Student: The target is UniProt Q0ATU2: MLDKKARIRTSREYRNVFEKGKRLSGRFLIIYYVENALDNNRFGFITNKKIGMAVIRNRIKRQLRAIVREYQGQVKNKHDIVLVARAGIGKSSFEGMEKDYIAIMKKAGLFARNANKID

The starting antibody Fv, numbered sequentially along each chain, is: VH: EVQLVESGGGLVQPGGSLRLSCAASGFTVSDNYMNWVRQAPGKGLEWVSIIYRRGSTDYASWAKGRFTISRDNSKNTLYLQMNSLRAEDTAVYYCAREYGSWEYYFDLWGQGTLVTVSS VL: AYDMTQSPSTLSASVGDRVTITCQASQSIDSYLAWYQQKPGKAPKLLIHKASSLESGVPSRFKGSGSGTEFTLTISSLQPDDFATYYCQQYDSYSGEAYTFGGGTKVEIK

Here is the predicted structure of the unmutated complex.
Amino acid sequence: MLDKKARIRTSREYRNVFEKGKRLSGRFLIIYYVENALDNNRFGFITNKKIGMAVIRNRIKRQLRAIVREYQGQVKNKHDIVLVARAGIGKSSFEGMEKDYIAIMKKAGLFARNANKID
Amino acid sequence: EVQLVESGGGLVQPGGSLRLSCAASGFTVSDNYMNWVRQAPGKGLEWVSIIYRRGSTDYASWAKGRFTISRDNSKNTLYLQMNSLRAEDTAVYYCAREYGSWEYYFDLWGQGTLVTVSS
Amino acid sequence: AYDMTQSPSTLSASVGDRVTITCQASQSIDSYLAWYQQKPGKAPKLLIHKASSLESGVPSRFKGSGSGTEFTLTISSLQPDDFATYYCQQYDSYSGEAYTFGGGTKVEIK
């Protein structure tokens, strides 16, 4: 699980990322990201009803949190990052979501240069 | 030397089944994202399916439910089981290796095996 | 489907000619485009990734350029070994269809 400090919690925090941040789309994900004034990163997760029923949306959120937790040590600090699940994400395998996350984060320049888990 | 060699193609009637094989040498199949890509006679290239490092699979929408990608790590071999074959499935089938973990292009291809679906 | 349009579909040229092949994306794909060479009865071979980065062992007469929606593959001095069909492929993950190929350009001897 992500630590409490690593979560975007309030509507104002989410709105700041959407209004001030950069946006990149992948196969299954959209990320919005902006520098923050903290010493750490914060992550937010959005699944809307177009994705499916609550059980499906909750599964996808758990999968995305697990992916983010796996790679969080390799993310450049001082960023607020919101992951928005696209409508087709329910058809993706877990590793398909993971590959998409890695691809987007590399494209955004958000991984540290010497991150060992990223080939 | 690094190579991929496909086999198992042939003539099959509509509604029939075939299993294609792709033997890899010079690298380990399970360390890579492996794909099937097909090419109908006189036509372009079309992605079919992927198997990820940990064994998750994804498919083109038209292939899902009829085609199954798998591998045997002890034989370093990739498979494509094709069921309920149709005339439009007539193509040369290639196995291909993706570059790295976050890219979507193919740095190694096999020579292909021809599948002909005809009465 | 995410459209990739190649032109021309067929091109006749002589050894020594400068050959230019165009690939157009229906939406911006930044620089996430690969080029492949395929000879009759053979597998595709990766030539270029990221629009302009030559693969190891690919002759320097091959040059990729472009970004956004318009990309070119140029062969500065055509050699006998270069008569083949060339495919572009977009791999920009934001499109949702990362494995979309162009229709191909056949380069034939004049």

How does it sit?

Tutor: All structures and outcomes here are computed predictions, with nothing measured in a lab. Heavy-chain CDR-H2 meets target Ser93, Glu95 and Glu98, while CDR-H3 lies against the target helix bearing Lys99, Ile102 and Lys106. Light-chain loops reach target Ser25 to Arg27, Arg86 and Lys107.

Student: What about heavy-chain leucine 108 to tyrosine, with light-chain tyrosine 32 to tryptophan and glycine 96 to aspartate?

Tutor: This mutant is predicted to weaken binding. Light-chain Asp96 gains a backbone hydrogen bond to target Arg27, either ring at light-chain 32 rests against target Lys107, and heavy-chain 108 makes no lasting contact. The contacts don't explain the loss.

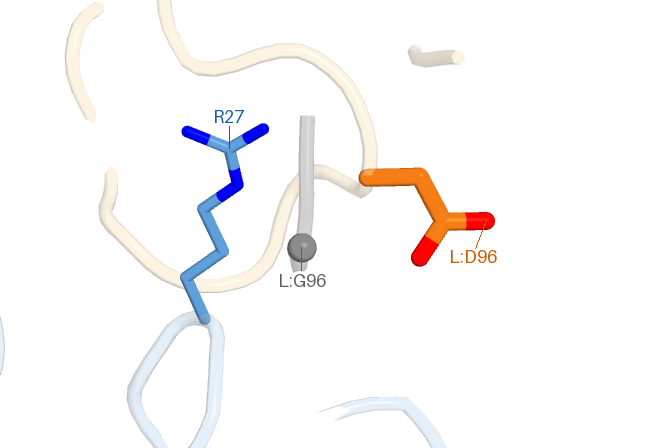
Light-chain glycine 96 to aspartate near target Arg27, with old side chains gray, new ones orange and target residues blue. Only one of the repeated predictions is pictured each time, with dashes for its possible hydrogen bonds; the discussion ignores those that don't recur across predictions.

Student: And heavy-chain aspartate 58 to glutamate and tryptophan 102 to threonine, with light-chain tyrosine 32 to tryptophan?

Tutor: A slight predicted gain makes this the parent sequence. The longer heavy-chain Glu58 keeps its hydrogen bonds to target Ser93 and reaches a salt bridge with target Arg27. Heavy-chain Thr102 gives up target Ala103 but hydrogen-bonds to Lys106. Light-chain Trp32 still meets target Lys107.

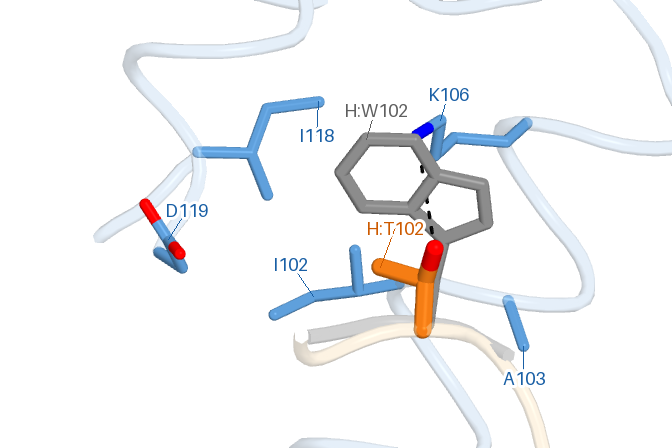
Heavy-chain tryptophan 102 to threonine near target Ile102, Ala103 and Lys106.

Student: Suppose we revert heavy-chain glutamate 58 to aspartate and threonine 102 to tryptophan?

Tutor: The calculation disfavors that. The salt bridge to target Arg27 and hydrogen bond to Lys106 disappear. Light-chain Trp32 stays, so the heavy-chain pair appears useful, though neither substitution is isolated.

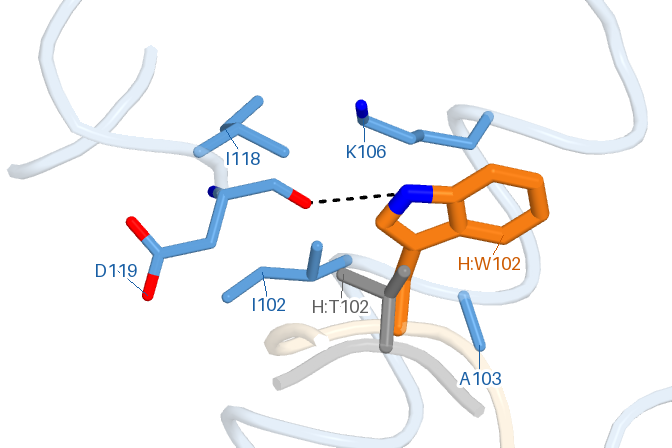
Heavy-chain threonine 102 to tryptophan near target Ile102, Ala103, Lys106 and Asp119.

Student: And those same reversions plus heavy-chain tyrosine 99 to glycine?

Tutor: That is also a predicted loss. The same bonds go, as does the hydrogen bond from heavy-chain 58 to the target Ser93 backbone. Heavy-chain 99 has no stable contact either way, leaving its role unclear.

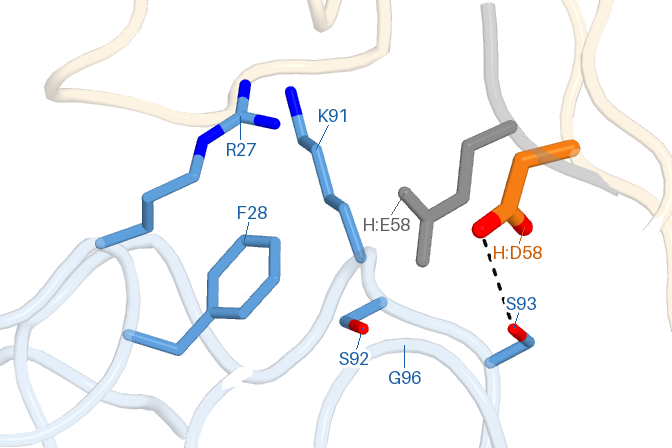
Heavy-chain glutamate 58 to aspartate near target Arg27 and Ser93.

Student: How about heavy-chain serine 101 to glutamate and leucine 108 to tyrosine?

Tutor: They are predicted to weaken binding greatly. Heavy-chain Ser101 hydrogen-bonds to target Asp119, whereas glutamate lies against target Lys117. Repulsion from that aspartate may contribute. Despite new bonds elsewhere, heavy-chain Glu58 loses part of its contact with target Ser93. Heavy-chain 108 stays outside the interface.

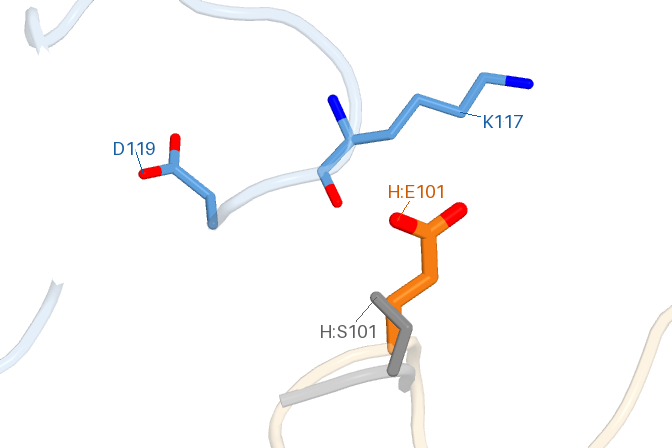
Heavy-chain serine 101 to glutamate near target Lys117 and Asp119.

Student: What of heavy-chain glutamate 103 to tryptophan with light-chain lysine 50 to aspartate?

Tutor: The predicted gain is large, and this becomes the parent sequence. Heavy-chain Glu103 offers only a backbone hydrogen bond to target Lys99, while tryptophan lays its broad ring against target Lys99 and Ile102. Light-chain 50, previously unengaged, forms a salt bridge with target Lys107, so reversing its charge plausibly suits this basic patch.

The pose shifts too: heavy-chain Tyr104 gains target Asp100 and Ala103, while heavy-chain Glu58 leaves target Ser93. Neither substitution can take sole credit.

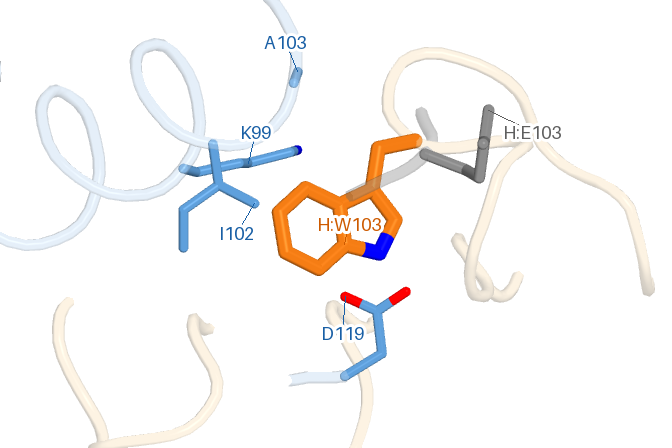
Heavy-chain glutamate 103 to tryptophan near target Lys99, Ile102 and Ala103.

Student: What about heavy-chain glycine 100 to serine and threonine 102 to serine, with light-chain tyrosine 91 to tryptophan and serine 93 to glutamate?

Tutor: Predicted binding is about unchanged, so the parent sequence stays. Light-chain Trp91 loses a hydrogen bond to target Gly26 but extends its packing to Arg86. Light-chain Glu93 trades contact with target Arg27 and a hydrogen bond to Arg86 for an Arg86 salt bridge and bonds to the Ala87 and Gly88 backbone. The heavy-chain serines hardly engage, and light-chain Asp30 loses its bond to target Ser25, perhaps offsetting the additions.

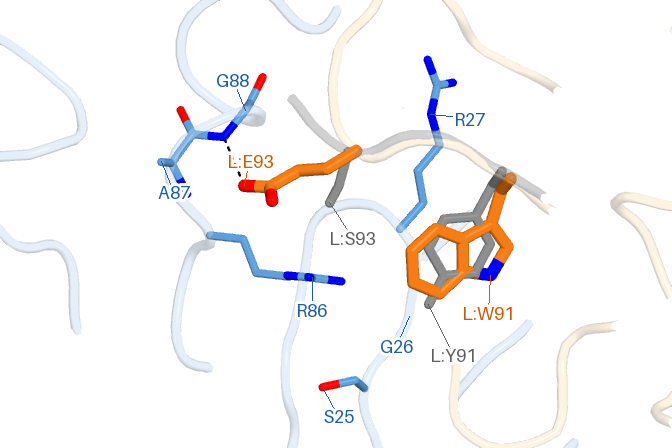
Light-chain serine 93 to glutamate and tyrosine 91 to tryptophan near target Gly26, Arg27 and Arg86 to Gly88.

Student: And light-chain serine 93 to glutamate alone?

Tutor: It is strongly disfavored by the calculation. The salt bridge with target Arg86 forms, but without the neighboring backbone bonds. The pose shifts, and heavy-chain Trp103 comes off target Lys99 and Ile102. The charge pair apparently cannot repay that lost packing.

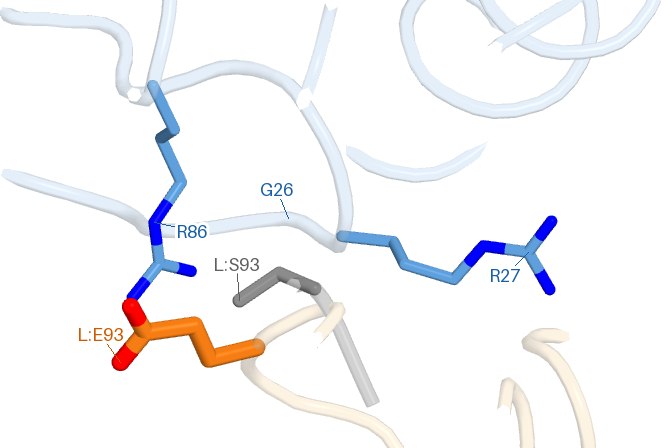
Light-chain serine 93 to glutamate near target Gly26, Arg27 and Arg86.

Student: What if that substitution comes with heavy-chain aspartate 31 to serine and tyrosine 99 to glycine?

Tutor: Again there is a large predicted loss. Light-chain Glu93 makes only its salt bridge to target Arg86, and heavy-chain Tyr104 loses packing against target Asp100 and Ala103. Neither substituted heavy-chain position holds the target before or after.

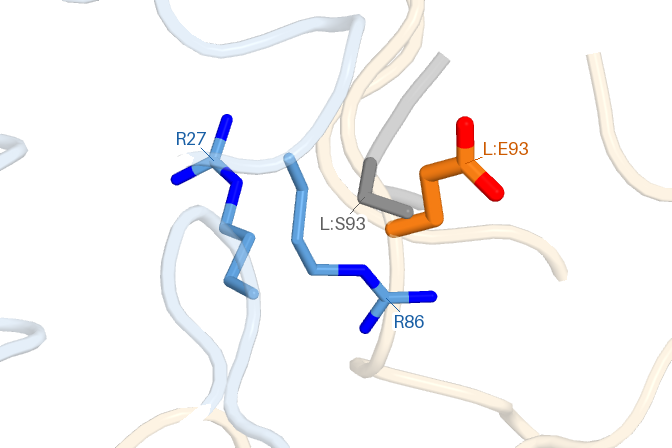
Light-chain serine 93 to glutamate near target Arg27 and Arg86.

Student: And heavy-chain leucine 108 to tyrosine, with light-chain tyrosine 91 to tryptophan and serine 93 to glutamate?

Tutor: This mutant is predicted to strengthen binding slightly and becomes the parent sequence. Light-chain Trp91 spans target Gly26, Arg27 and Arg86, and light-chain Glu93 again bonds to target Arg86, Ala87 and Gly88. The glutamate reaches that backbone only alongside the tryptophan, suggesting that the larger ring helps seat it. Heavy-chain Tyr108 has no lasting contact, and its share is unknown.

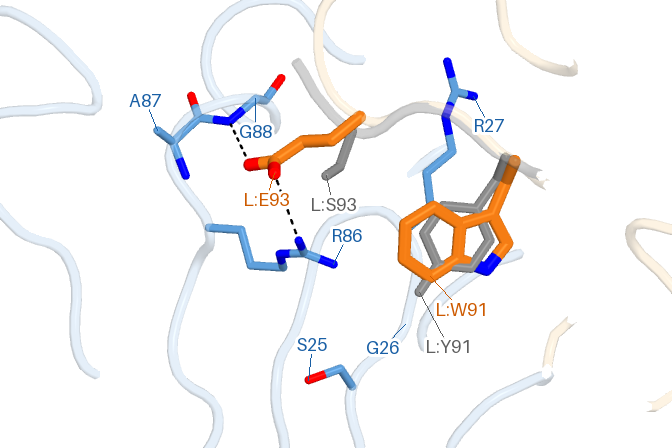
Light-chain serine 93 to glutamate and tyrosine 91 to tryptophan near target Gly26, Arg27 and Arg86 to Gly88.

Student: How about heavy-chain aspartate 31 to serine, tyrosine 99 to glycine and threonine 102 to glutamate?

Tutor: The calculation is roughly indifferent, and they are not kept. In this pose none of these positions steadily touches the target, with either old or new side chains.

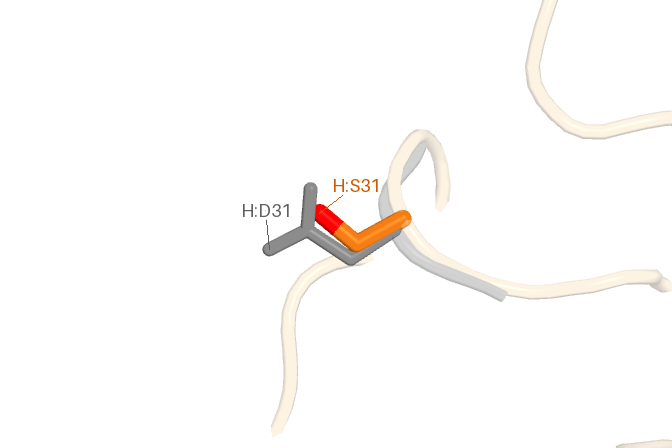
Heavy-chain aspartate 31 to serine, with no target residue close enough to draw.

Student: What of heavy-chain tyrosine 52 to serine with light-chain glutamate 93 to tryptophan?

Tutor: Binding is predicted to weaken sharply. No reliable pose emerges, so the new contacts are unknown. The substitutions remove a ring lying against target Glu95, Gly96 and Lys99, and the charge paired with target Arg86. Either could matter.

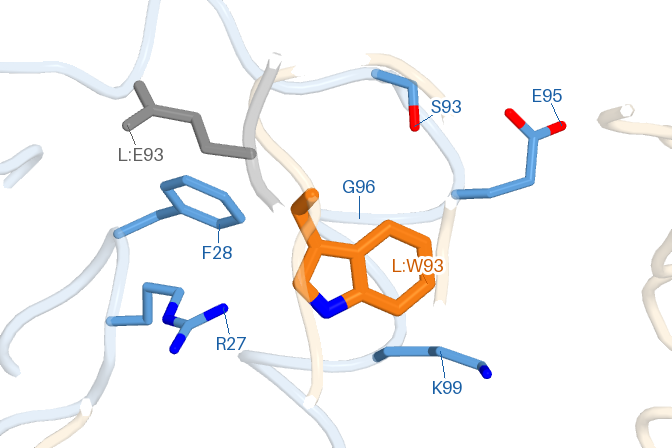
Light-chain glutamate 93 to tryptophan, with the old binder overlaid on the new pose and target Arg27, Phe28, Glu95 and Lys99 drawn.

Student: And heavy-chain aspartate 31 to serine alone?

Tutor: It is essentially neutral in the prediction, and the parent sequence stays. Neither side chain has a stable partner on the target.

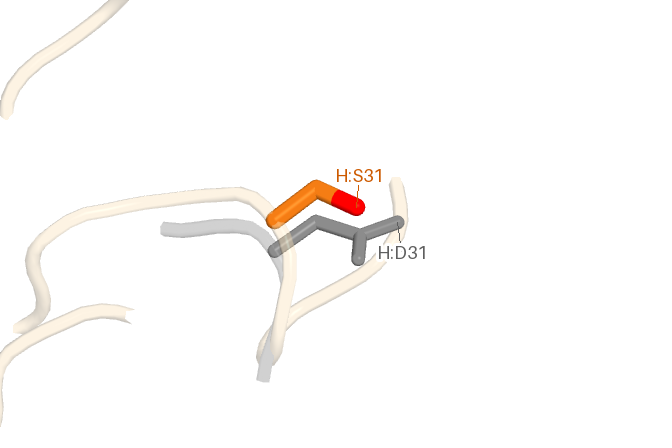
Heavy-chain aspartate 31 to serine, with no target residue within drawing range.

Student: What about heavy-chain glycine 100 to lysine and threonine 102 to glutamate?

Tutor: Little change is predicted, and neither is kept. Heavy-chain Lys100 merely grazes target Asp119, and heavy-chain 102 stays unengaged. The glycine's backbone bond to target Lys106 passes to heavy-chain Ser101, which may compensate.

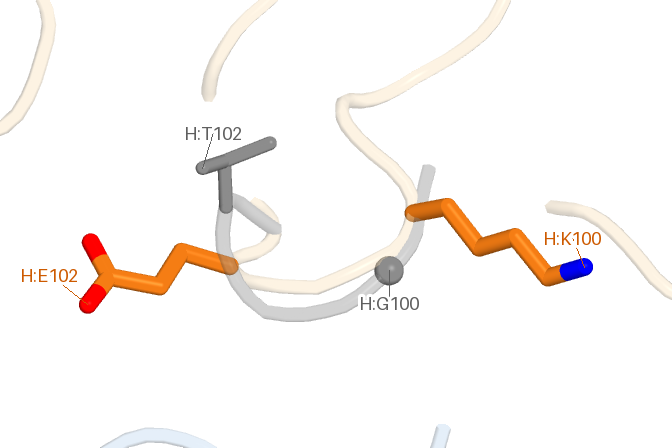
Heavy-chain glycine 100 to lysine and threonine 102 to glutamate, with no target residue near enough to show.

Student: Which design comes out best?

Tutor: The current parent sequence, which the calculation strongly favors over the start, with a confidently predicted interface. It carries heavy-chain Glu58, Thr102, Trp103 and Tyr108, and light-chain Trp32, Asp50, Trp91 and Glu93: VH: EVQLVESGGGLVQPGGSLRLSCAASGFTVSDNYMNWVRQAPGKGLEWVSIIYRRGSTEYASWAKGRFTISRDNSKNTLYLQMNSLRAEDTAVYYCAREYGSTWYYFDYWGQGTLVTVSS VL: AYDMTQSPSTLSASVGDRVTITCQASQSIDSWLAWYQQKPGKAPKLLIHDASSLESGVPSRFKGSGSGTEFTLTISSLQPDDFATYYCQQWDEYSGEAYTFGGGTKVEIK

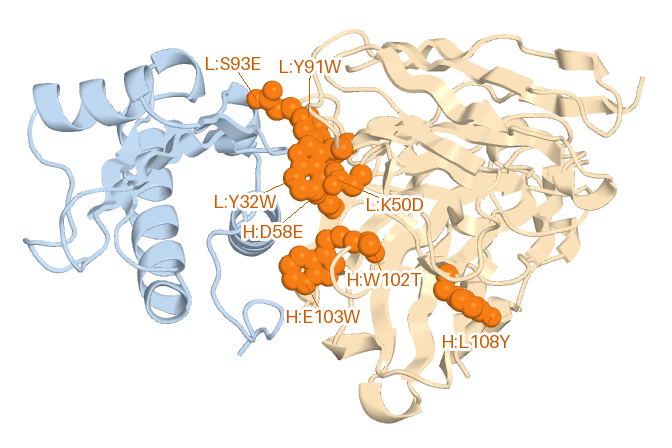
The final complex, with the target pale blue, the binder pale orange and substituted side chains as orange spheres.

Student: So what does this target want from a binder?

Tutor: The predictions favor aromatic rings against the target's helix from Glu95 to Lys107, supplied by heavy-chain Tyr33, Tyr52, Trp103 and Tyr104 and light-chain Trp32. They also favor acids facing its basic residues: heavy-chain Glu58 for target Arg27, heavy-chain Glu98 for target Lys99, and light-chain Asp50 for target Lys107. Heavy-chain Arg54 answers the target's acidic Glu70 and Glu98.

At target Arg86, light-chain Glu93 is favored only in company with light-chain Trp91. The substitutions tried at heavy-chain 31, 99 and 100 offer no predicted gain. Avoid buying a salt bridge at the cost of helix packing and, on the weaker evidence of combined substitutions, avoid an acid at heavy-chain 101 or a small heavy-chain 52 with a bulky light-chain 93.